Side-chain replacements in a minibinder against ribosomal protein uL29

The target was large ribosomal subunit protein uL29.

Target sequence: MSHLSMHDIDQMSLEQMLRRLEELREELLQLRAQQALGGSSSNPGEFKQTRRSIARLLTSINSEKKE

Starting binder sequence: SDEADDQEFIGYMRTIKAQGEDARAEVEGQLAAGKDSAATRARRRIIKMISEELVKTLREVKELSEDFGSPPEVVQAIKEAIQANILAIEAADA

In silico complex, binder last:
């Protein structure tokens, strides 16, 4: 699932966040493969939504450095 | 709009850059002060681990952003966030 809210992330441990990050990185790989096969995006918001979810998650993972 | 979404993303990248700068300063400060407790060593290892995951992920995001033709300012913001966290990793290895 590529949609992450800050509320969802607030409920996660660091371990859960790192596992979720791996899932989002797999989605990036799928998007890259779709781009290579199709040339143009048939779902123009999917890249930006995945990018937004990753950015939110990374910001929260980074704040966990204080533990 | 696409422009508003890009600006929001750039904002996140700037936050991540600042967090990396803070992490580097913390590591450098601990080392300069001679802090070597089990807790401070564990802290530096956690900083390094997280910074490594950020750099790996952001490199993938940068490549895909370039492939999708993102504006230069988006790509530059990603590069800067990567660089700040690379410096935090290097500080932890010092």

All structures and binding outcomes described here were predicted by computation rather than measured.

The first candidate, D6S in the binder's first helix, was expected to neither help nor hurt. The aspartate had formed salt bridges with target K48 and R51, while serine made no lasting contact. Those bridges seemed dispensable, although a new hydrogen bond from binder S70 to target R51 may have compensated. The starting sequence remained the best design so far.

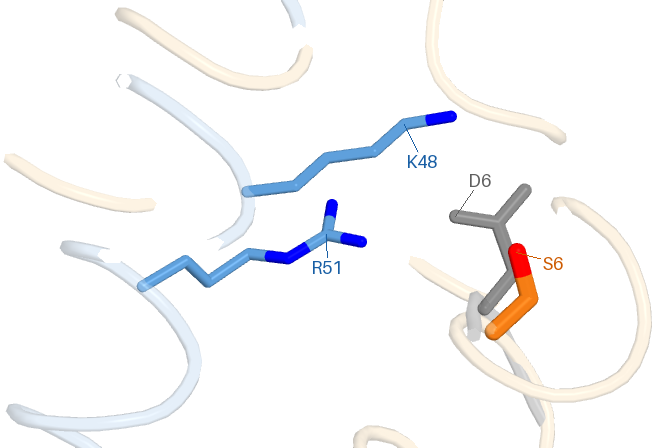
D6S beside target K48 and R51, with the old side chain in gray, the new one in orange and target residues in blue. Only one of the repeated predictions is pictured each time, with dashes for its possible hydrogen bonds; the description keeps to bonds found in a majority of the models.

V61I, in the second helix, left the predicted stability about the same. Both side chains rested against target I54, so the extra carbon found no new partner, and valine stayed.

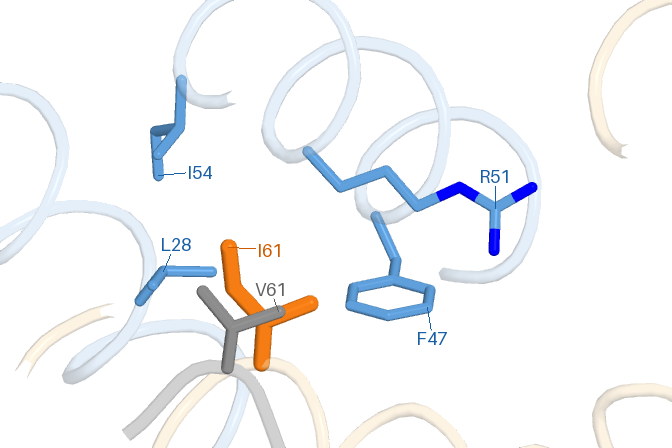
V61I among target L28, F47, R51 and I54.

Y12L, in the first helix, was expected to make little difference. Leucine kept the tyrosine's packing against target A55 and R56 and added T59, but could not hydrogen bond to R56. The trade appeared even and was not carried forward.

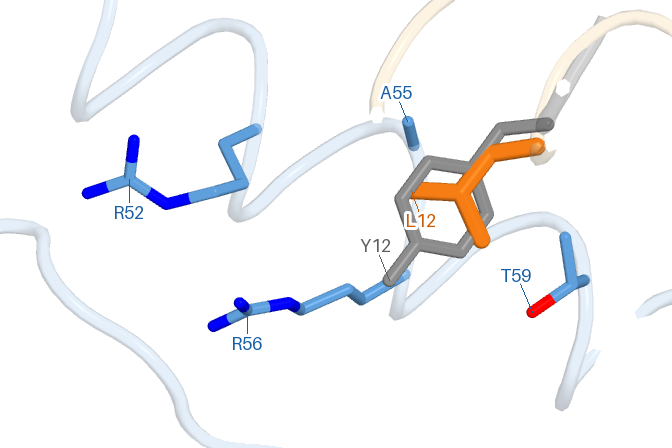
Y12L with target R52, A55, R56 and T59.

With L58A in the second helix, the complex was predicted to be about as stable as before. The binder's leucine had touched the target's own L58, and alanine lost that contact, which suggested it contributed little. Leucine was retained.

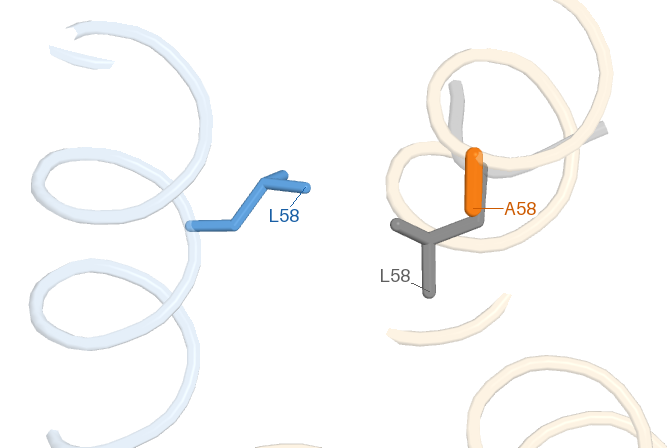
Binder replacement L58A opposite target L58.

F68L, also in the second helix, had no clear effect on predicted binding and was set aside. Leucine lay against target Q35 and F47 as phenylalanine had, so an aromatic ring did not seem necessary there.

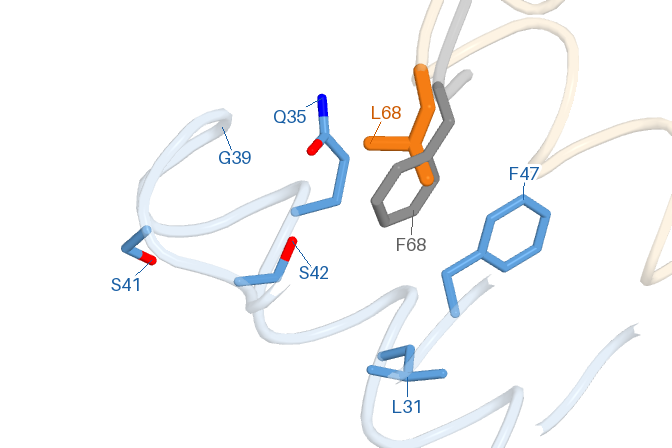
F68L near target L31, Q35 and F47.

D6W was predicted to destabilize the complex and was dropped. Tryptophan gave up the salt bridges to target K48 and R51 and only grazed R51. Since serine had lost the same bridges harmlessly, the likelier problem was a bulky, mostly nonpolar ring left poorly packed beside charged residues.

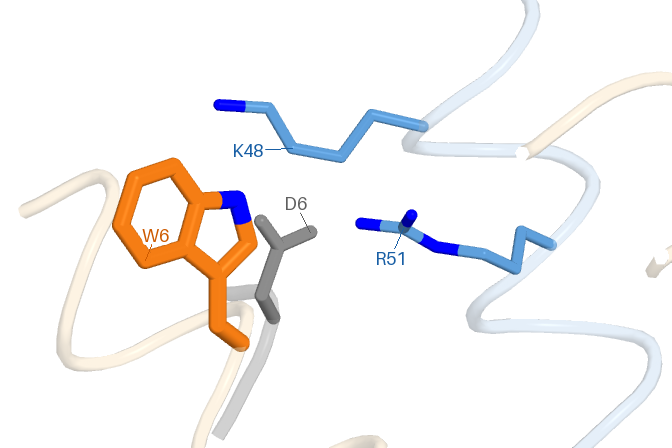
D6W beside target K48 and R51.

R43H, in the second helix, was predicted to stabilize the complex. Arginine had hydrogen bonded to the backbone of target K65 and leaned on K65 and K66. Histidine kept the hydrogen bond and lay against target E67 instead, while binder M49 and I50 gained contacts with target L18 and E64, respectively. Removing a positive charge beside two lysines plausibly eased repulsion. This became the best design so far and the base for the next candidates.

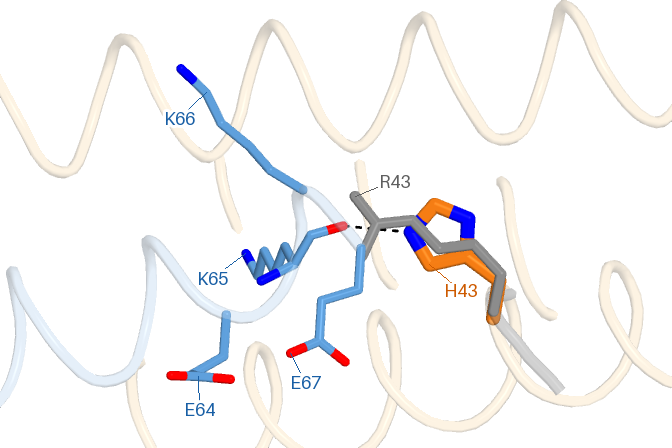
R43H with target E64, K65, K66 and E67.

L58Y was expected to hurt binding badly. Tyrosine kept the contact with target L58, added I54 and hydrogen bonded to the backbone of A55. However, binder I16 lost its contacts with target L58 and N62, and binder A23 came away from target K65. Given that alanine was tolerated, the large ring probably crowded the interface and displaced the first helix. It was not kept.

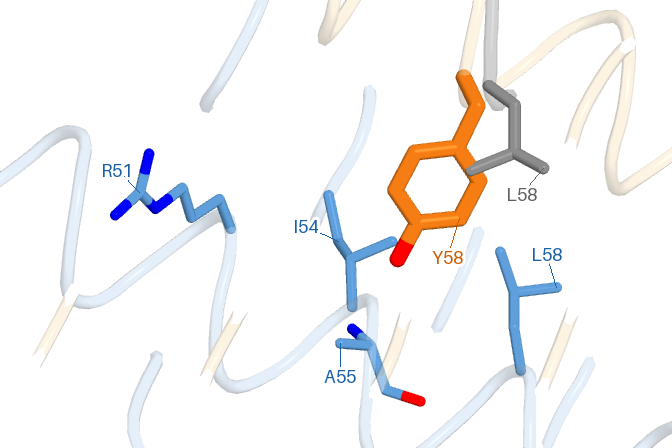
Binder replacement L58Y with target R51, I54, A55 and L58.

E63Q, in the second helix, was predicted to leave stability essentially unchanged. The salt bridge to target R32 disappeared, but glutamine still lay along that arginine, suggesting that the charge mattered little. Glutamate stayed.

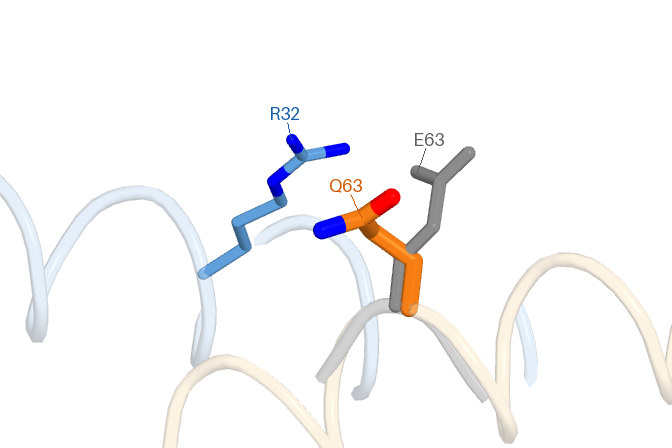
E63Q next to target R32.

For F9I, in the first helix, the prediction was neither a gain nor a loss. Phenylalanine had covered target R51 and A55, whereas isoleucine met R51 and R52. A branched hydrophobic side chain could apparently use the nonpolar stems of these arginines, but it was not adopted.

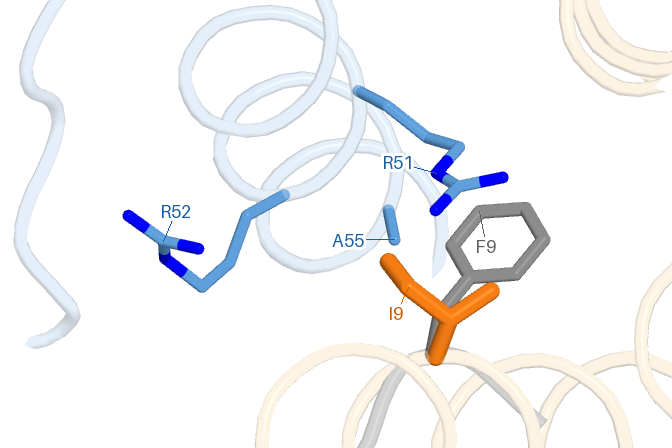
F9I with target R51, R52 and A55.

S65D, in the second helix, was expected to be roughly neutral. Serine had only brushed target F47 and R51, while aspartate packed against F47 and formed a salt bridge with R51. The cost of stripping water from the carboxylate may have cancelled the gain, and serine stayed.

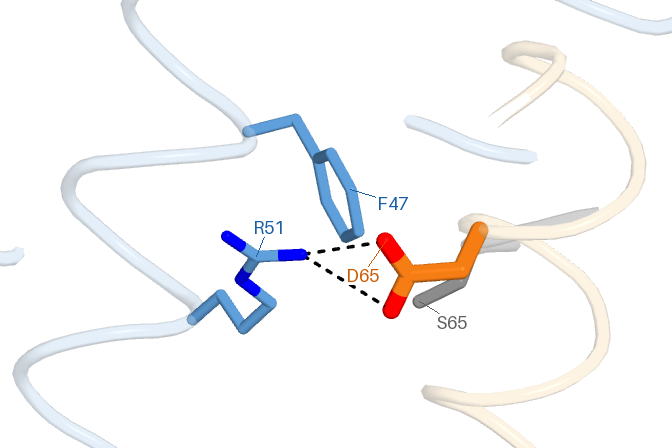
S65D beside target F47 and R51.

S51D, in the same helix, hardly moved the predicted stability. A hydrogen bond to target K65 became a salt bridge with some packing, but binder E26 also ended up near the like-charged target E67, possibly offsetting it. The best design so far still carried only R43H.

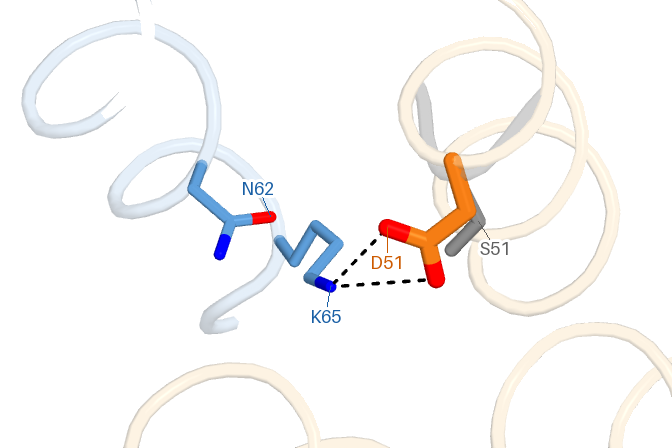
S51D near target N62 and K65.

L54T, in the second helix, was expected to help binding. Leucine had rested against target L58 and N62. Threonine kept the first contact and hydrogen bonded to N62, so its methyl and hydroxyl groups seemed suited to this boundary between nonpolar and polar surface. Binder I50 and T57 gained packing with target N62 and I54, respectively, although binder I16 and Q19 lost hydrogen bonds to N62. R43H+L54T became the best design so far.

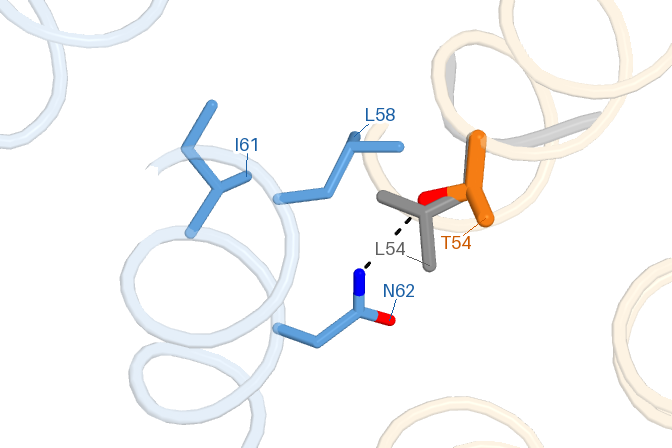
L54T with target L58, I61 and N62.

On that background, E63Y was predicted to neither stabilize nor destabilize the complex. Tyrosine stayed against target R32 without the salt bridge, much as glutamine had. Nearby, target R25 lost its bridge to binder E60 and gained a hydrogen bond from binder T57. The replacement was left out.

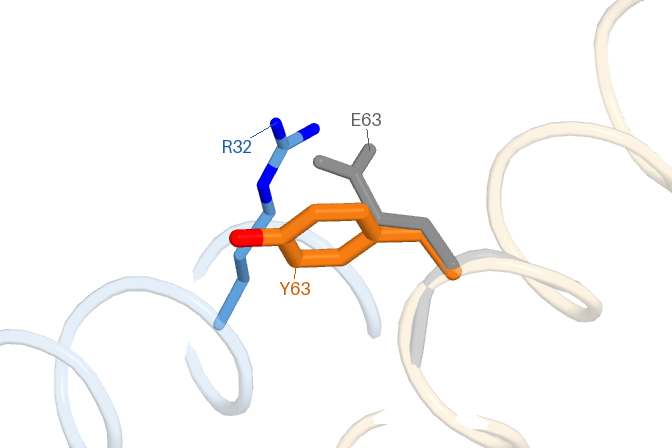
E63Y next to target R32.

F9L made no appreciable difference to expected binding and was not retained. Leucine held on to target R51 but lost A55, while binder Y12 and T15 picked up target T59. As with isoleucine, a smaller hydrophobic residue seemed adequate.

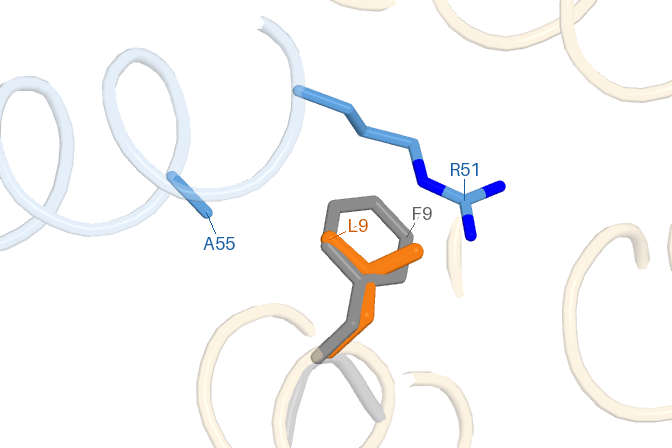
F9L beside target R51 and A55.

F9Y was predicted to destabilize the complex severely and was discarded. The binder adopted a different pose, in which tyrosine left target R51 and A55 for M6, R56 and T59, hydrogen bonding to T59. Only a hydroxyl had been added, so the original site probably could not accommodate its polarity or extra length.

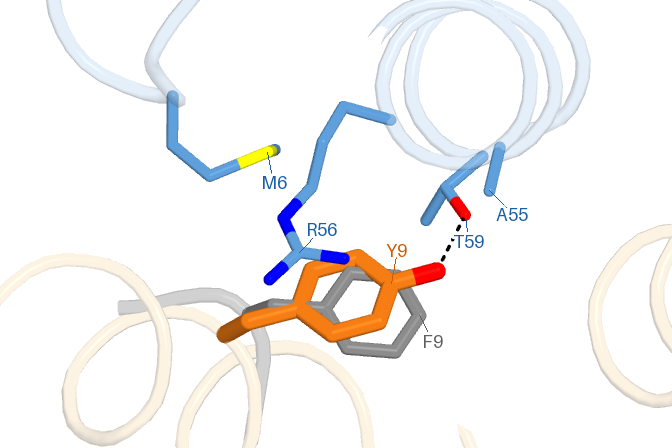
F9Y with target M6, A55, R56 and T59, the old binder laid onto the new pose.

F9K was expected to hurt greatly, and phenylalanine stayed. The binder could no longer be placed reliably, so there were no new contacts to interpret. A reasonable inference was that a positive charge was unwelcome where the ring had met target R51 and A55, in an already basic stretch.

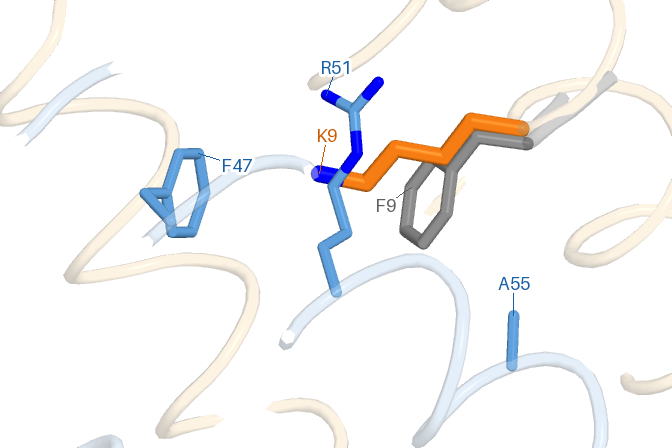
F9K laid onto the earlier design's pose, with target F47, R51 and A55.

T57Q, in the second helix, was predicted to destabilize the complex. Threonine had nestled against target R25, I54 and L58. Glutamine kept R25 but reached toward target L21, touching it and hydrogen bonding to its backbone, and binder E53 lost its salt bridge to R25. Losing that bridge and the hydrophobic contacts probably outweighed the new bond, so threonine remained.

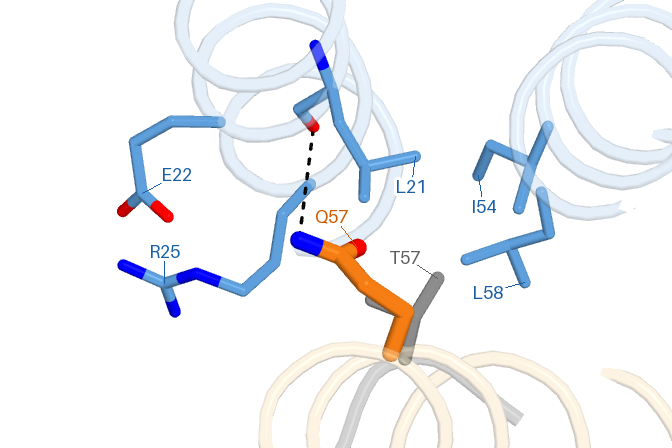
T57Q among target L21, R25, I54 and L58.

Q19N, in the first helix, was expected to leave binding much as it was. Glutamine had hydrogen bonded to the backbone of target T59, whereas the shorter asparagine bonded to target K65 and the backbone of N62. Both packed against N62, and the exchange of partners apparently balanced out.

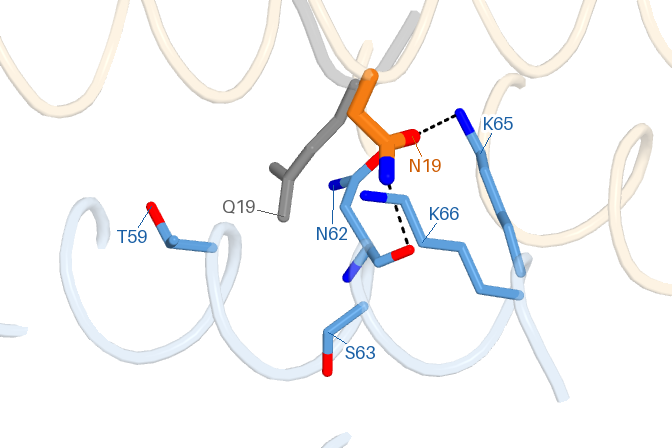
Q19N with target T59, N62 and K65.

The best design overall was R43H+L54T, which had a confidently modelled interface and was predicted to form a far more stable complex than the starting binder.

Final binder sequence: SDEADDQEFIGYMRTIKAQGEDARAEVEGQLAAGKDSAATRAHRRIIKMISEETVKTLREVKELSEDFGSPPEVVQAIKEAIQANILAIEAADA

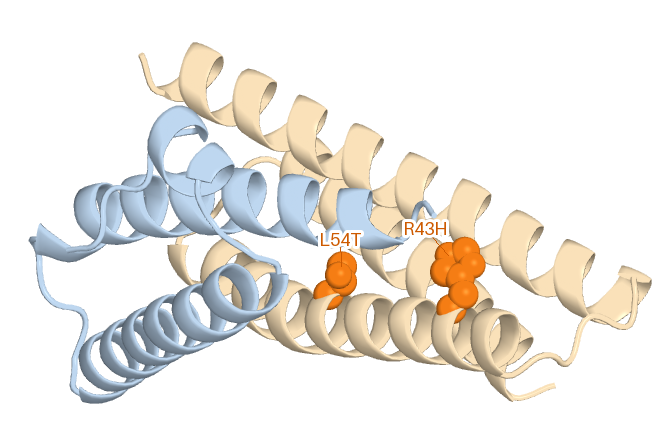
The final complex, with the target in pale blue, the binder in pale orange and the side chains of R43H+L54T as orange spheres.

Taken together, the predictions favored a binder that covered target I54, A55 and L58 with closely fitting side chains, supplied here by binder F9, Y12, M13, I16, T54, T57 and V61. Binder position 9 called for a nonpolar residue, with phenylalanine, isoleucine and leucine all acceptable. Threonine was preferred to leucine at position 54, where it could hydrogen bond to target N62, and to glutamine at position 57. At position 43, facing the target's lysine-bearing C-terminal end, histidine was favored over arginine.

Around this core, acidic binder residues paired with target R25, R32, K48, R51, R52 and R56, yet the salt bridges at binder positions 6 and 63 could be given up, and new ones at 51 and 65 brought no predicted gain. The replacements to avoid were tyrosine or lysine at binder position 9 and tyrosine at 58, followed by tryptophan at 6 and glutamine at 57. In these models, a side chain's size and polarity seemed to matter more than whether it added contacts.